# Fitting a nanobody to the helices of FliJ

A helical surface offers a binder few deep pockets to fill. The site considered here, on the flagellar protein FliJ from Helicobacter pullorum, mixes leucines, isoleucines and a phenylalanine with charged and polar side chains. The chemical problem is to cover the greasy parts while leaving the charges with either water or a suitable partner.

The binder is a nanobody of 123 residues, numbered sequentially along the chain rather than by an antibody scheme. Every structure and outcome below is computed, and none comes from a binding experiment.

Target sequence: MLETNFKSILKKQEFLLQARLQLIENTQNAQSLLSQLEESKKIIALQEKILSQSKSQLQNGIININDFISDINRLYLLKLEHNYQEIEALMQIFKIRQNLNEWETLYKDL

Starting nanobody: QVQLQESGGGLVQPGGSLRLSCAASGDISNIAAVGWYRQAPGHQRELVAVKLSSGYTIYTESVKGRFTISRDNARKMVYLQMNSLKPEDTAVYYCNALRILPGSSRADAYDYWGQGTQVTVSS

A model of the two together, with the target as the first chain:
Amino acid sequence: MLETNFKSILKKQEFLLQARLQLIENTQNAQSLLSQLEESKKIIALQEKILSQSKSQLQNGIININDFISDINRLYLLKLEHNYQEIEALMQIFKIRQNLNEWETLYKDL
Amino acid sequence: QVQLQESGGGLVQPGGSLRLSCAASGDISNIAAVGWYRQAPGHQRELVAVKLSSGYTIYTESVKGRFTISRDNARKMVYLQMNSLKPEDTAVYYCNALRILPGSSRADAYDYWGQGTQVTVSS
């Protein structure tokens, strides 16, 4: 009787520890992704500026068409990566909220 | 500590519009996401809209094209513009903010909820 109740308490405490560790990991992942999104915005803005300059340089014969197309392709790829990172960040936010809801439910049982 | 207070709910006819407001107070730094959730009687609370700090937004399928989430950081406000309302949109609407604190030894996440505002769509 007492040993069974004690084991039940220990299992709840172990689950809460594991849930807390998972929450820490998920929040660290979310912070990293949101930071990467901010950096990605800056890189895209810089590449847009480079493309504008490259268009002028092409028109003035300073660079060739292959150089200009390379700048276009780089911008396109940067934007695709940014969009992918937005989706990943959203998924991490939902994981955090699911874990928080589970944590709150378990806390009320203690 | 963040406190959230919703307003703007009420009774509206099908096809009508409402704008929900959510006033945030307290420490609104490090808000990773804001959102709106709703709960109809006998149902679980469900997502309506989420907006990330990056500006990325997502909506549940049933409200796409009709609802718009927005955030005004200067006024500490979150809004939900609801157009073309349907009877199935009837629910209590809750404002939500997820705060993620930076930390070297532990990252903490805090989920803040308002008390809700009733939206009723009936003919």
């Amino acid at each position: 009787m007492l040993e069974t109740n004690f084991k039940s308490i220990l299992k709840k405490q172990e689950f809460l520890l594991q849930a807390r560790l998972q929450l820490i990991e998920n929040t660290q992942n979310a912070q990293s992704l949101l930071s990467q999104l901010e950096e990605s915005k800056k890189i895209i803005a810089l590449q847009e500026k480079i493309l504008s300059q490259s268009k002028s340089q092409l028109q003035n014969g300073i660079i060739n068409i292959n150089d200009f197309i390379s700048d276009i392709n780089r911008l396109y790829l940067l934007k695709l990566e940014h969009n992918y990172q937005e989706i990943e960040a959203l998924m991490q936010i939902f994981k955090i909220r699911q874990n928080l809801n589970e944590w709150e439910t378990l806390y009320k049982d203690l | 500590q963040v406190q959230l207070q919703e307003s703007g709910g009420g009774l509206v006819q099908p096809g009508g519009s409402l704008r929900l407001s959510c006033a945030a107070s307290g420490d609104i730094s490090n808000i990773a996401a804001v959102g709106w959730y709703r709960q109809a009687p006998g149902h679980q609370r469900e997502l309506v809209a989420v907006k990330l700090s990056s500006g990325y937004t997502i909506y549940t399928e049933s409200v796409k094209g009709r609802f718009t989430i927005s955030r005004d950081n200067a006024r500490k406000m979150v809004y939900l513009q609801m157009n073309s309302l349907k009877p199935e949109d009837t629910a209590v609407y809750y404002c939500n903010a997820l705060r993620i604190l930076p930390g070297s030894s532990r990252a903490d996440a805090y989920d803040y909820w308002g008390q809700g505002t009733q939206v009723t769509v009936s003919s």

In the starting model, the nanobody's CDR2 loop lies against FliJ's L37, K41, E86, A89, L90 and F94. CDR3 reaches R20, T27, Q31, I93, I96 and R97, and the framework also touches F94 and R97. Each trial makes substitutions in the nanobody and is compared with the current lead, initially this starting design.

## Trial 1: N96Q

N96, in CDR3, hydrogen-bonds to the target's R97. Glutamine offers the same amide on a side chain one carbon longer.

The variant scores far below the starting design. It has no reliable pose, so its contacts cannot be read, but the amide may need to sit at just the distance asparagine provides.

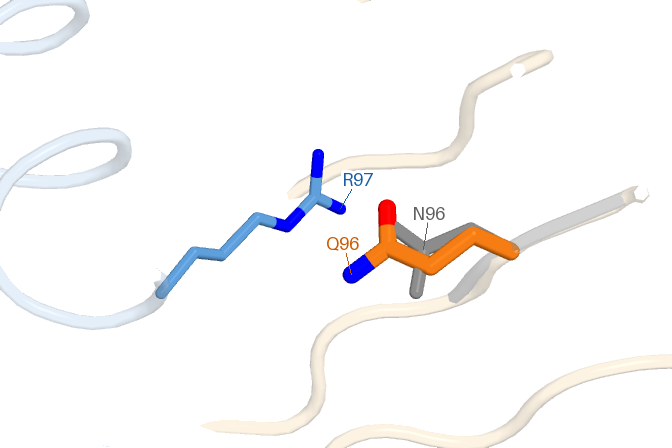
N96Q laid onto the earlier design's pose near R97, with the old side chain in gray, the new one in orange and target residues in blue. Each close-up shows one of several predicted models, with close polar atoms joined by dashes; only those that persist from model to model count as bonds in the text.

## Trial 2: D111V

D111, also in CDR3, forms a salt bridge with the target's R97. Valine is similar in size but uncharged and hydrophobic.

Predicted binding is greatly reduced, and the model cannot place the nanobody with confidence. Valine probably leaves the arginine at the interface without a countercharge.

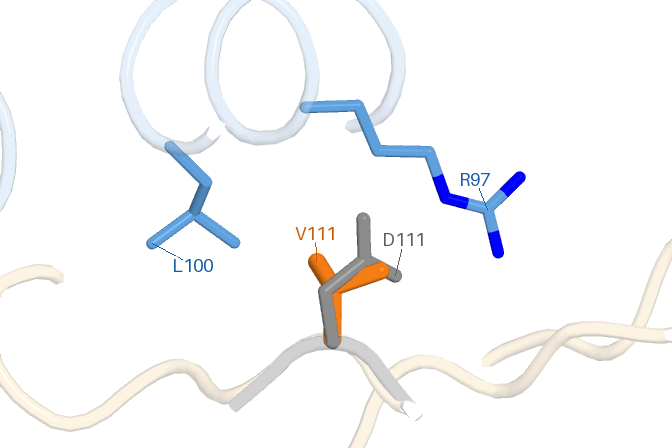
D111V overlaid on the earlier pose, with the target's R97 and L100.

## Trial 3: L98K and D108T

This pair of CDR3 substitutions replaces L98, which rests against the target's I93 and I96, and D108, which pairs with its R20.

The variant ranks far worse, with no dependable binding geometry. Lysine would bring a positive charge to a greasy patch beside R97, and threonine cannot make a salt bridge. Either or both could be responsible.

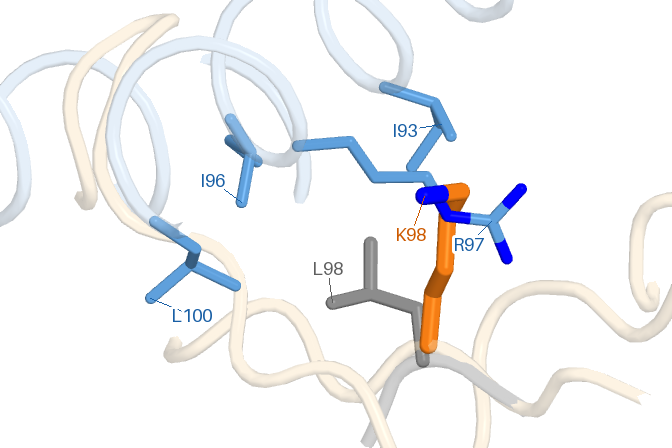
L98K superimposed on the earlier pose, among the target's I93, I96, R97 and L100.

## Trial 4: L98Y and D111Y

Tyrosines replace both L98, the neighbor of FliJ's I93 and I96, and D111, the partner of its R97.

This design comes out far behind in the prediction, and its placement is uncertain. Losing the charge at 111 could be enough, as trial 2 suggests, so we learn little about a ring at 98.

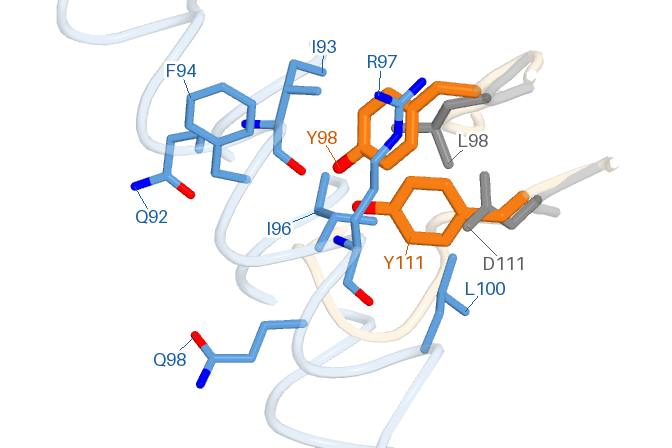
L98Y and D111Y laid onto the earlier pose, beside target residues including I93, I96 and R97.

## Trial 5: R106D

R106 in CDR3 sits close to the target's R20, putting like charges together. Aspartate reverses the charge on the nanobody's side.

Predicted binding is improved, and R106D becomes the current lead. D106 forms a salt bridge with R20. The gain could come from that attraction, from ending the repulsion, or from both.

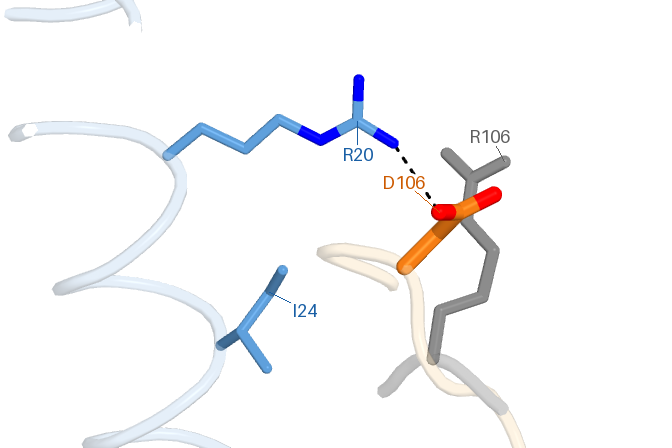
R106D with the target's R20 and I24.

## Trial 6: D106Y

Next, the D106 that pairs with FliJ's R20 becomes an uncharged tyrosine.

The variant ranks about level with the current lead, which keeps its aspartate. Y106 makes no consistent contact with the target. Since the salt bridge can go at no clear cost, trial 5 probably gained mostly by removing the arginine.

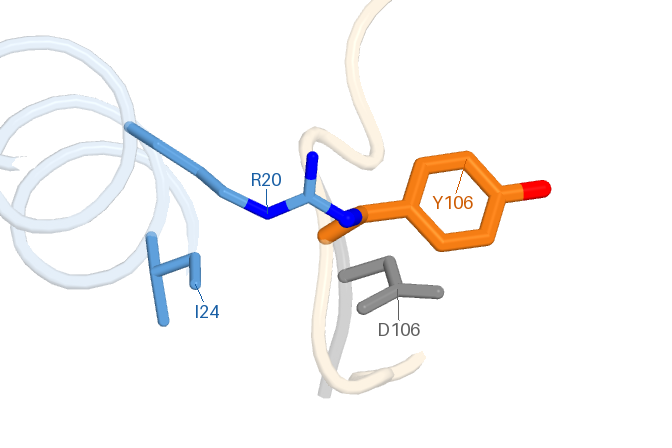
D106Y with the target's R20 and I24.

## Trial 7: S53H and S54G

In CDR2, S53 only grazes the target's L34 and E38, while S54 lies against L37 and hydrogen-bonds through its backbone to K41. They become histidine and glycine.

The pair scores far below the current lead and yields no trustworthy pose. Histidine may crowd the helix, or glycine may loosen the loop, but the effects cannot be separated.

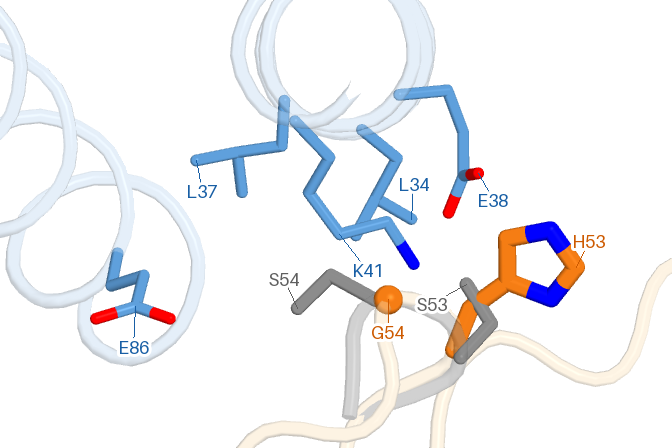
S53H and S54G overlaid on the earlier pose, near the target's L34, L37, E38, K41 and E86.

## Trial 8: I100V

The nanobody's I100, in CDR3, spans the target's T27 and Q31. Valine is one carbon smaller.

The variant is predicted to bind worse. V100 still touches Q31 but no longer reaches T27, suggesting that isoleucine's extra carbon fills useful space along the helix.

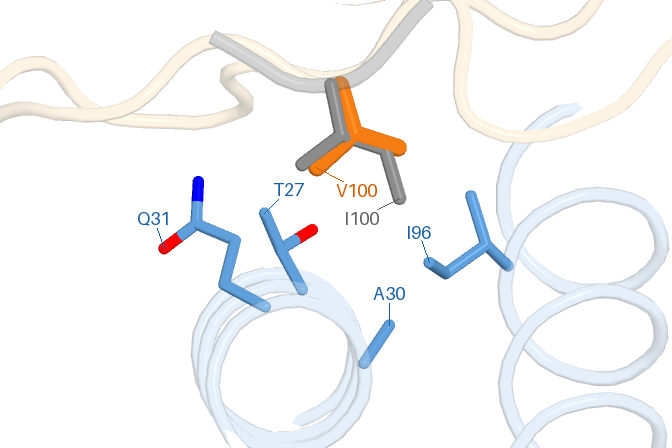
I100V beside the target's T27, A30, Q31 and I96.

## Trial 9: Y56I

Y56 in CDR2 lies across the target's E86 and L90. Isoleucine trades its broad ring for a branched hydrocarbon.

In the prediction, this variant falls far behind. I56 keeps the E86 contact and loses L90, while the framework's L47 picks up the target's F94. Tyrosine, with a hydrophobic ring and a polar tip, probably suits this mixed surface better.

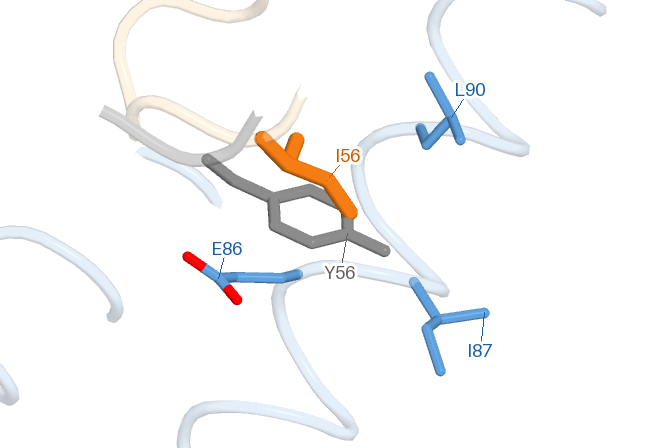
Y56I beside the target's E86, I87 and L90.

## Trial 10: S54D

S54, which meets FliJ's L37 and makes a backbone hydrogen bond to K41, now changes on its own to aspartate.

The design ranks far worse, and no convincing pose emerges. Although K41 might seem a natural partner, the target's E38 and E86 are also nearby. A carboxylate may be unwelcome among those acids and against a leucine.

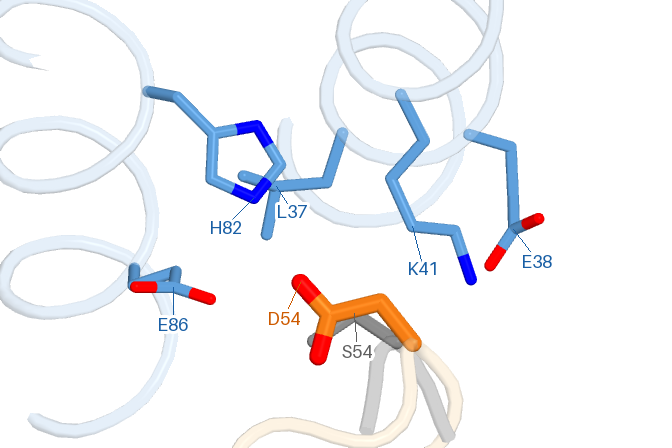
S54D laid onto the earlier pose, with the target's L37, E38, K41, H82 and E86.

## Trial 11: Y56V

Valine replaces Y56, whose ring covers the target's E86 and L90.

Predicted binding is reduced. V56 touches both residues, and the nanobody's L47 again gains a contact with F94. Both branched replacements fall short of tyrosine, plausibly because they cover less surface. The contacts do not explain why the smaller one keeps L90 and suffers less.

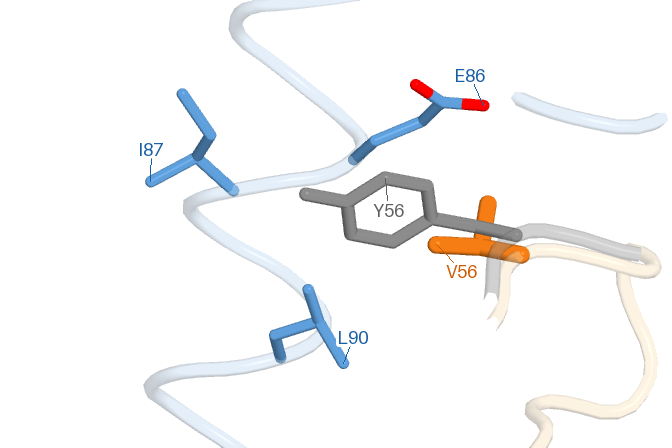
Y56V beside the target's E86, I87 and L90.

## Trial 12: I58P and G103Y

In the current lead, I58 of CDR2 touches the target's L90 and F94, while G103 of CDR3 has no regular partner on FliJ. They become proline and tyrosine.

The variant comes out ahead in the prediction, and both substitutions are carried forward. P58 retains only L90, and Y103 finds no lasting contact. The salt bridge to R20 passes from the nanobody's D106 to its D108. These contacts do not account for the gain. Either substitution might restrict loop motion, but neither is tested alone.

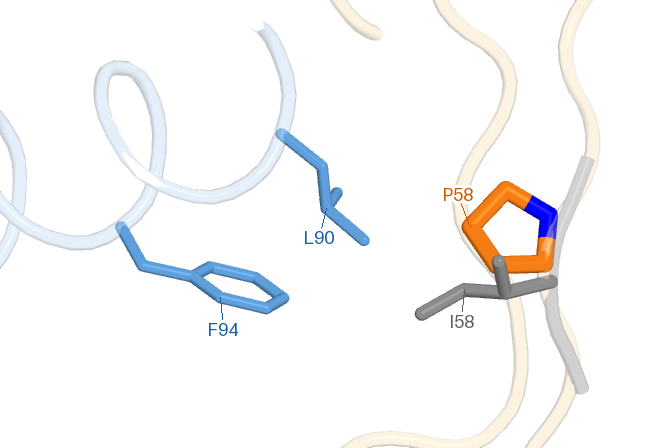
I58P with the target's L90 and F94.

## Trial 13: I100T and D108S

Small hydroxyl-bearing residues replace I100, which lies along FliJ's T27 and Q31, and D108, which pairs with R20.

The result scores far below the current lead, without a credible pose. Shortening position 100 was already costly in trial 8, and serine also removes a countercharge for R20. How the loss divides between them is unknown.

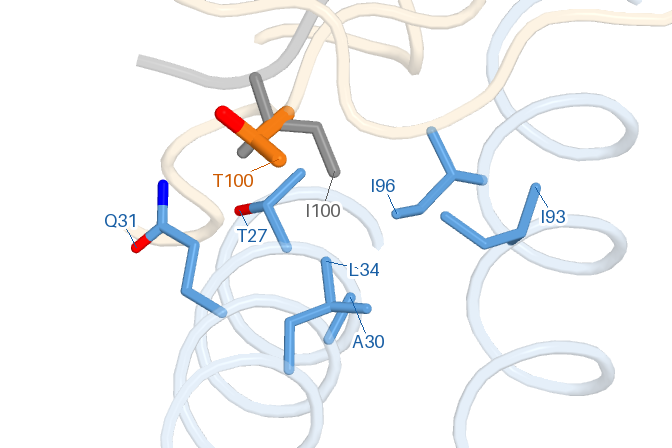
I100T superimposed on the earlier pose, near target residues including T27 and Q31.

## Trial 14: Y56V and I100L

Y56, over the target's E86 and L90, becomes valine again. I100, against T27 and Q31, becomes its isomer leucine.

This combination is predicted to bind far worse. Yet V56 keeps both neighbors, and L100 keeps its own while adding the target's I96 and a backbone hydrogen bond to Q31. The contacts do not explain the drop. Y56V alone was harmful in an earlier lead, so leucine's share remains unclear.

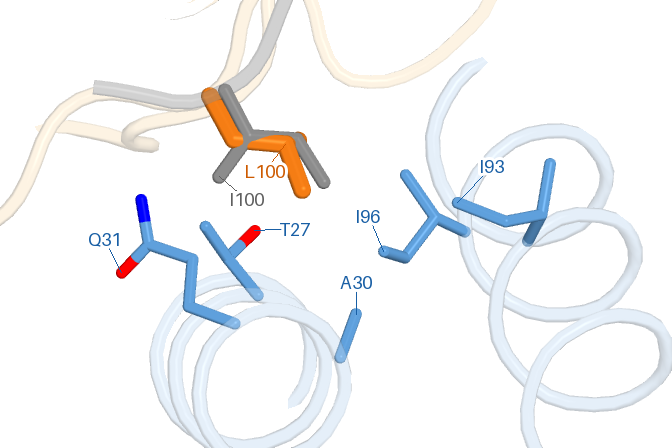
I100L among the target's T27, A30, Q31, I93 and I96.

## Trial 15: S54V

S54, beside the target's L37 and linked by its backbone to K41, is replaced with valine.

The variant ranks worse. V54 preserves those interactions and adds L34 and E38, while the nanobody's A107 gains I24. Extra contacts evidently do not ensure a better prediction. Taken with aspartate's result, this suggests a position that suits a small, neutral, polar side chain.

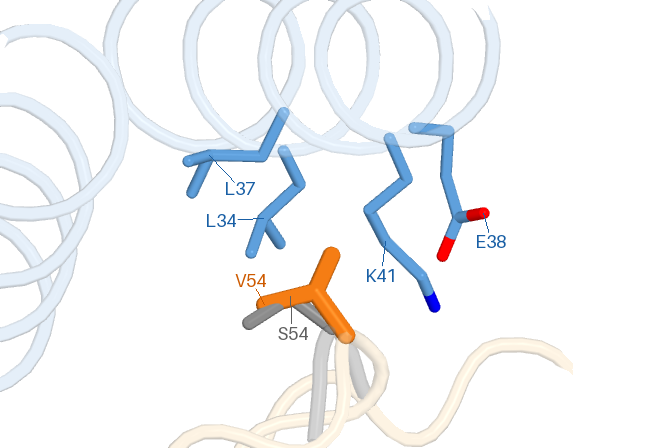
S54V with the target's L34, L37, E38 and K41.

## Trial 16: A32Y

A32, in CDR1, makes only glancing contact with the target's L34 and I93. Tyrosine extends much farther from the backbone.

The variant scores above the current lead and takes its place. Y32 nestles against A30, L34, A89 and I93 and hydrogen-bonds to the backbone of A89. The framework's W113 also comes to rest against R97. The ring probably fills a hydrophobic space between helices that alanine leaves open.

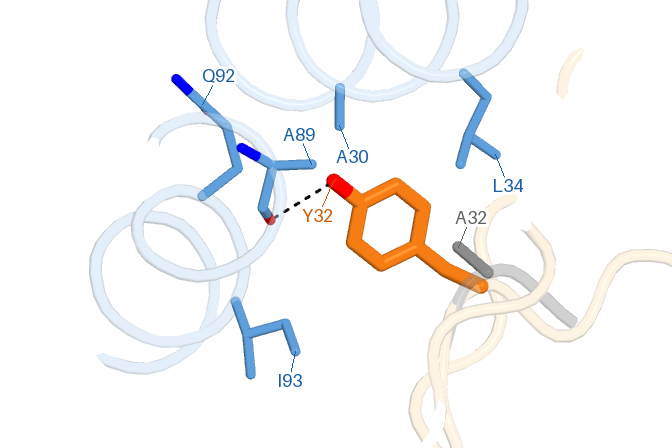
A32Y among the target's A30, L34, A89, Q92 and I93.

## Trial 17: D106E

At this stage, D106 makes a backbone hydrogen bond with FliJ's R20. Glutamate keeps the charge and lengthens the side chain.

Predicted binding is essentially unchanged, so aspartate stays. E106 forms a salt bridge with R20, while the nanobody's Y32 stops packing against A89. As in trial 6, a salt bridge from this position seems to matter little.

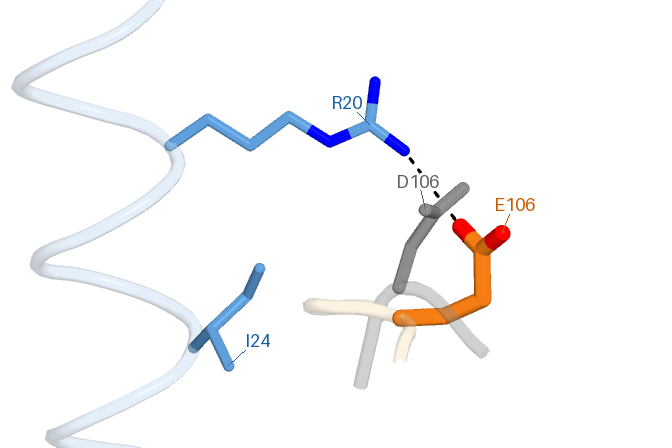
D106E with the target's R20 and I24.

## Trial 18: P58N and D111Y

P58, which touches the target's L90, becomes asparagine. D111, which both leans against R97 and pairs with its charge, becomes tyrosine.

The prediction puts this variant far behind, with no well-defined pose. Every variant lacking D111 has fared similarly, so the missing carboxylate is a likely cause, though a polar amide beside L90 may contribute.

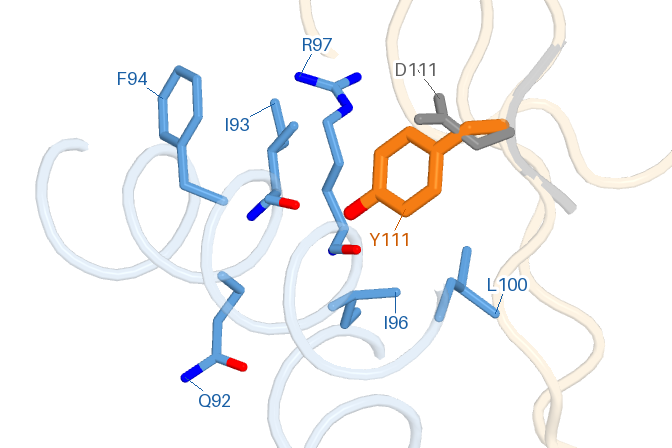
D111Y laid onto the earlier pose, near target residues including F94, R97 and L100.

## The final design

The best design overall is the lead from trial 16, carrying A32Y, I58P, G103Y and R106D. It ranks far better than the start, although its predicted interface is only moderately confident.

Final nanobody: QVQLQESGGGLVQPGGSLRLSCAASGDISNIYAVGWYRQAPGHQRELVAVKLSSGYTPYTESVKGRFTISRDNARKMVYLQMNSLKPEDTAVYYCNALRILPYSSDADAYDYWGQGTQVTVSS

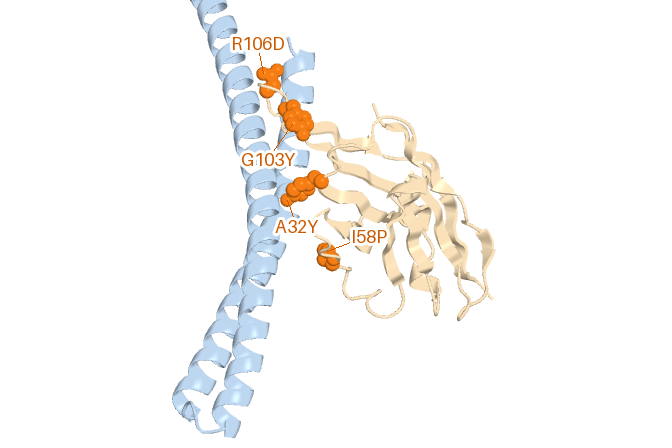
The final complex, with FliJ in pale blue, the nanobody in pale orange and side chains that differ from the start as orange spheres.

## What the predictions favor at this site

FliJ's R97 appears to be the polar anchor. The predictions favor aspartate at nanobody position 111 and asparagine at 96, with the framework's Y37 and W113 completing the arginine's surroundings. Near the target's R20, they favor removing the positive charge at 106, where aspartate, glutamate and tyrosine perform about equally. D108 supplies the final salt bridge there, though its importance is never tested alone.

On the hydrophobic surface, the predictions favor tyrosine at 32 to reach the target's A30, L34, A89 and I93, tyrosine at 56 to cover E86 and L90, and isoleucine at 100 to span T27 and Q31. The nanobody's L98 covers I93, while V50, L52 and P58 gather around L90 and L47 meets F94. Their individual contributions are unresolved, and P58 earns its place only together with Y103. Beside the target's L37 and K41, serine at 54 is preferred to the alternatives tried.

The predictions argue against removing the charge at 111, lengthening the amide at 96, shrinking 56 or 100, and putting an acid or a branched hydrocarbon at 54. They also caution against judging a substitution only by the contacts it adds.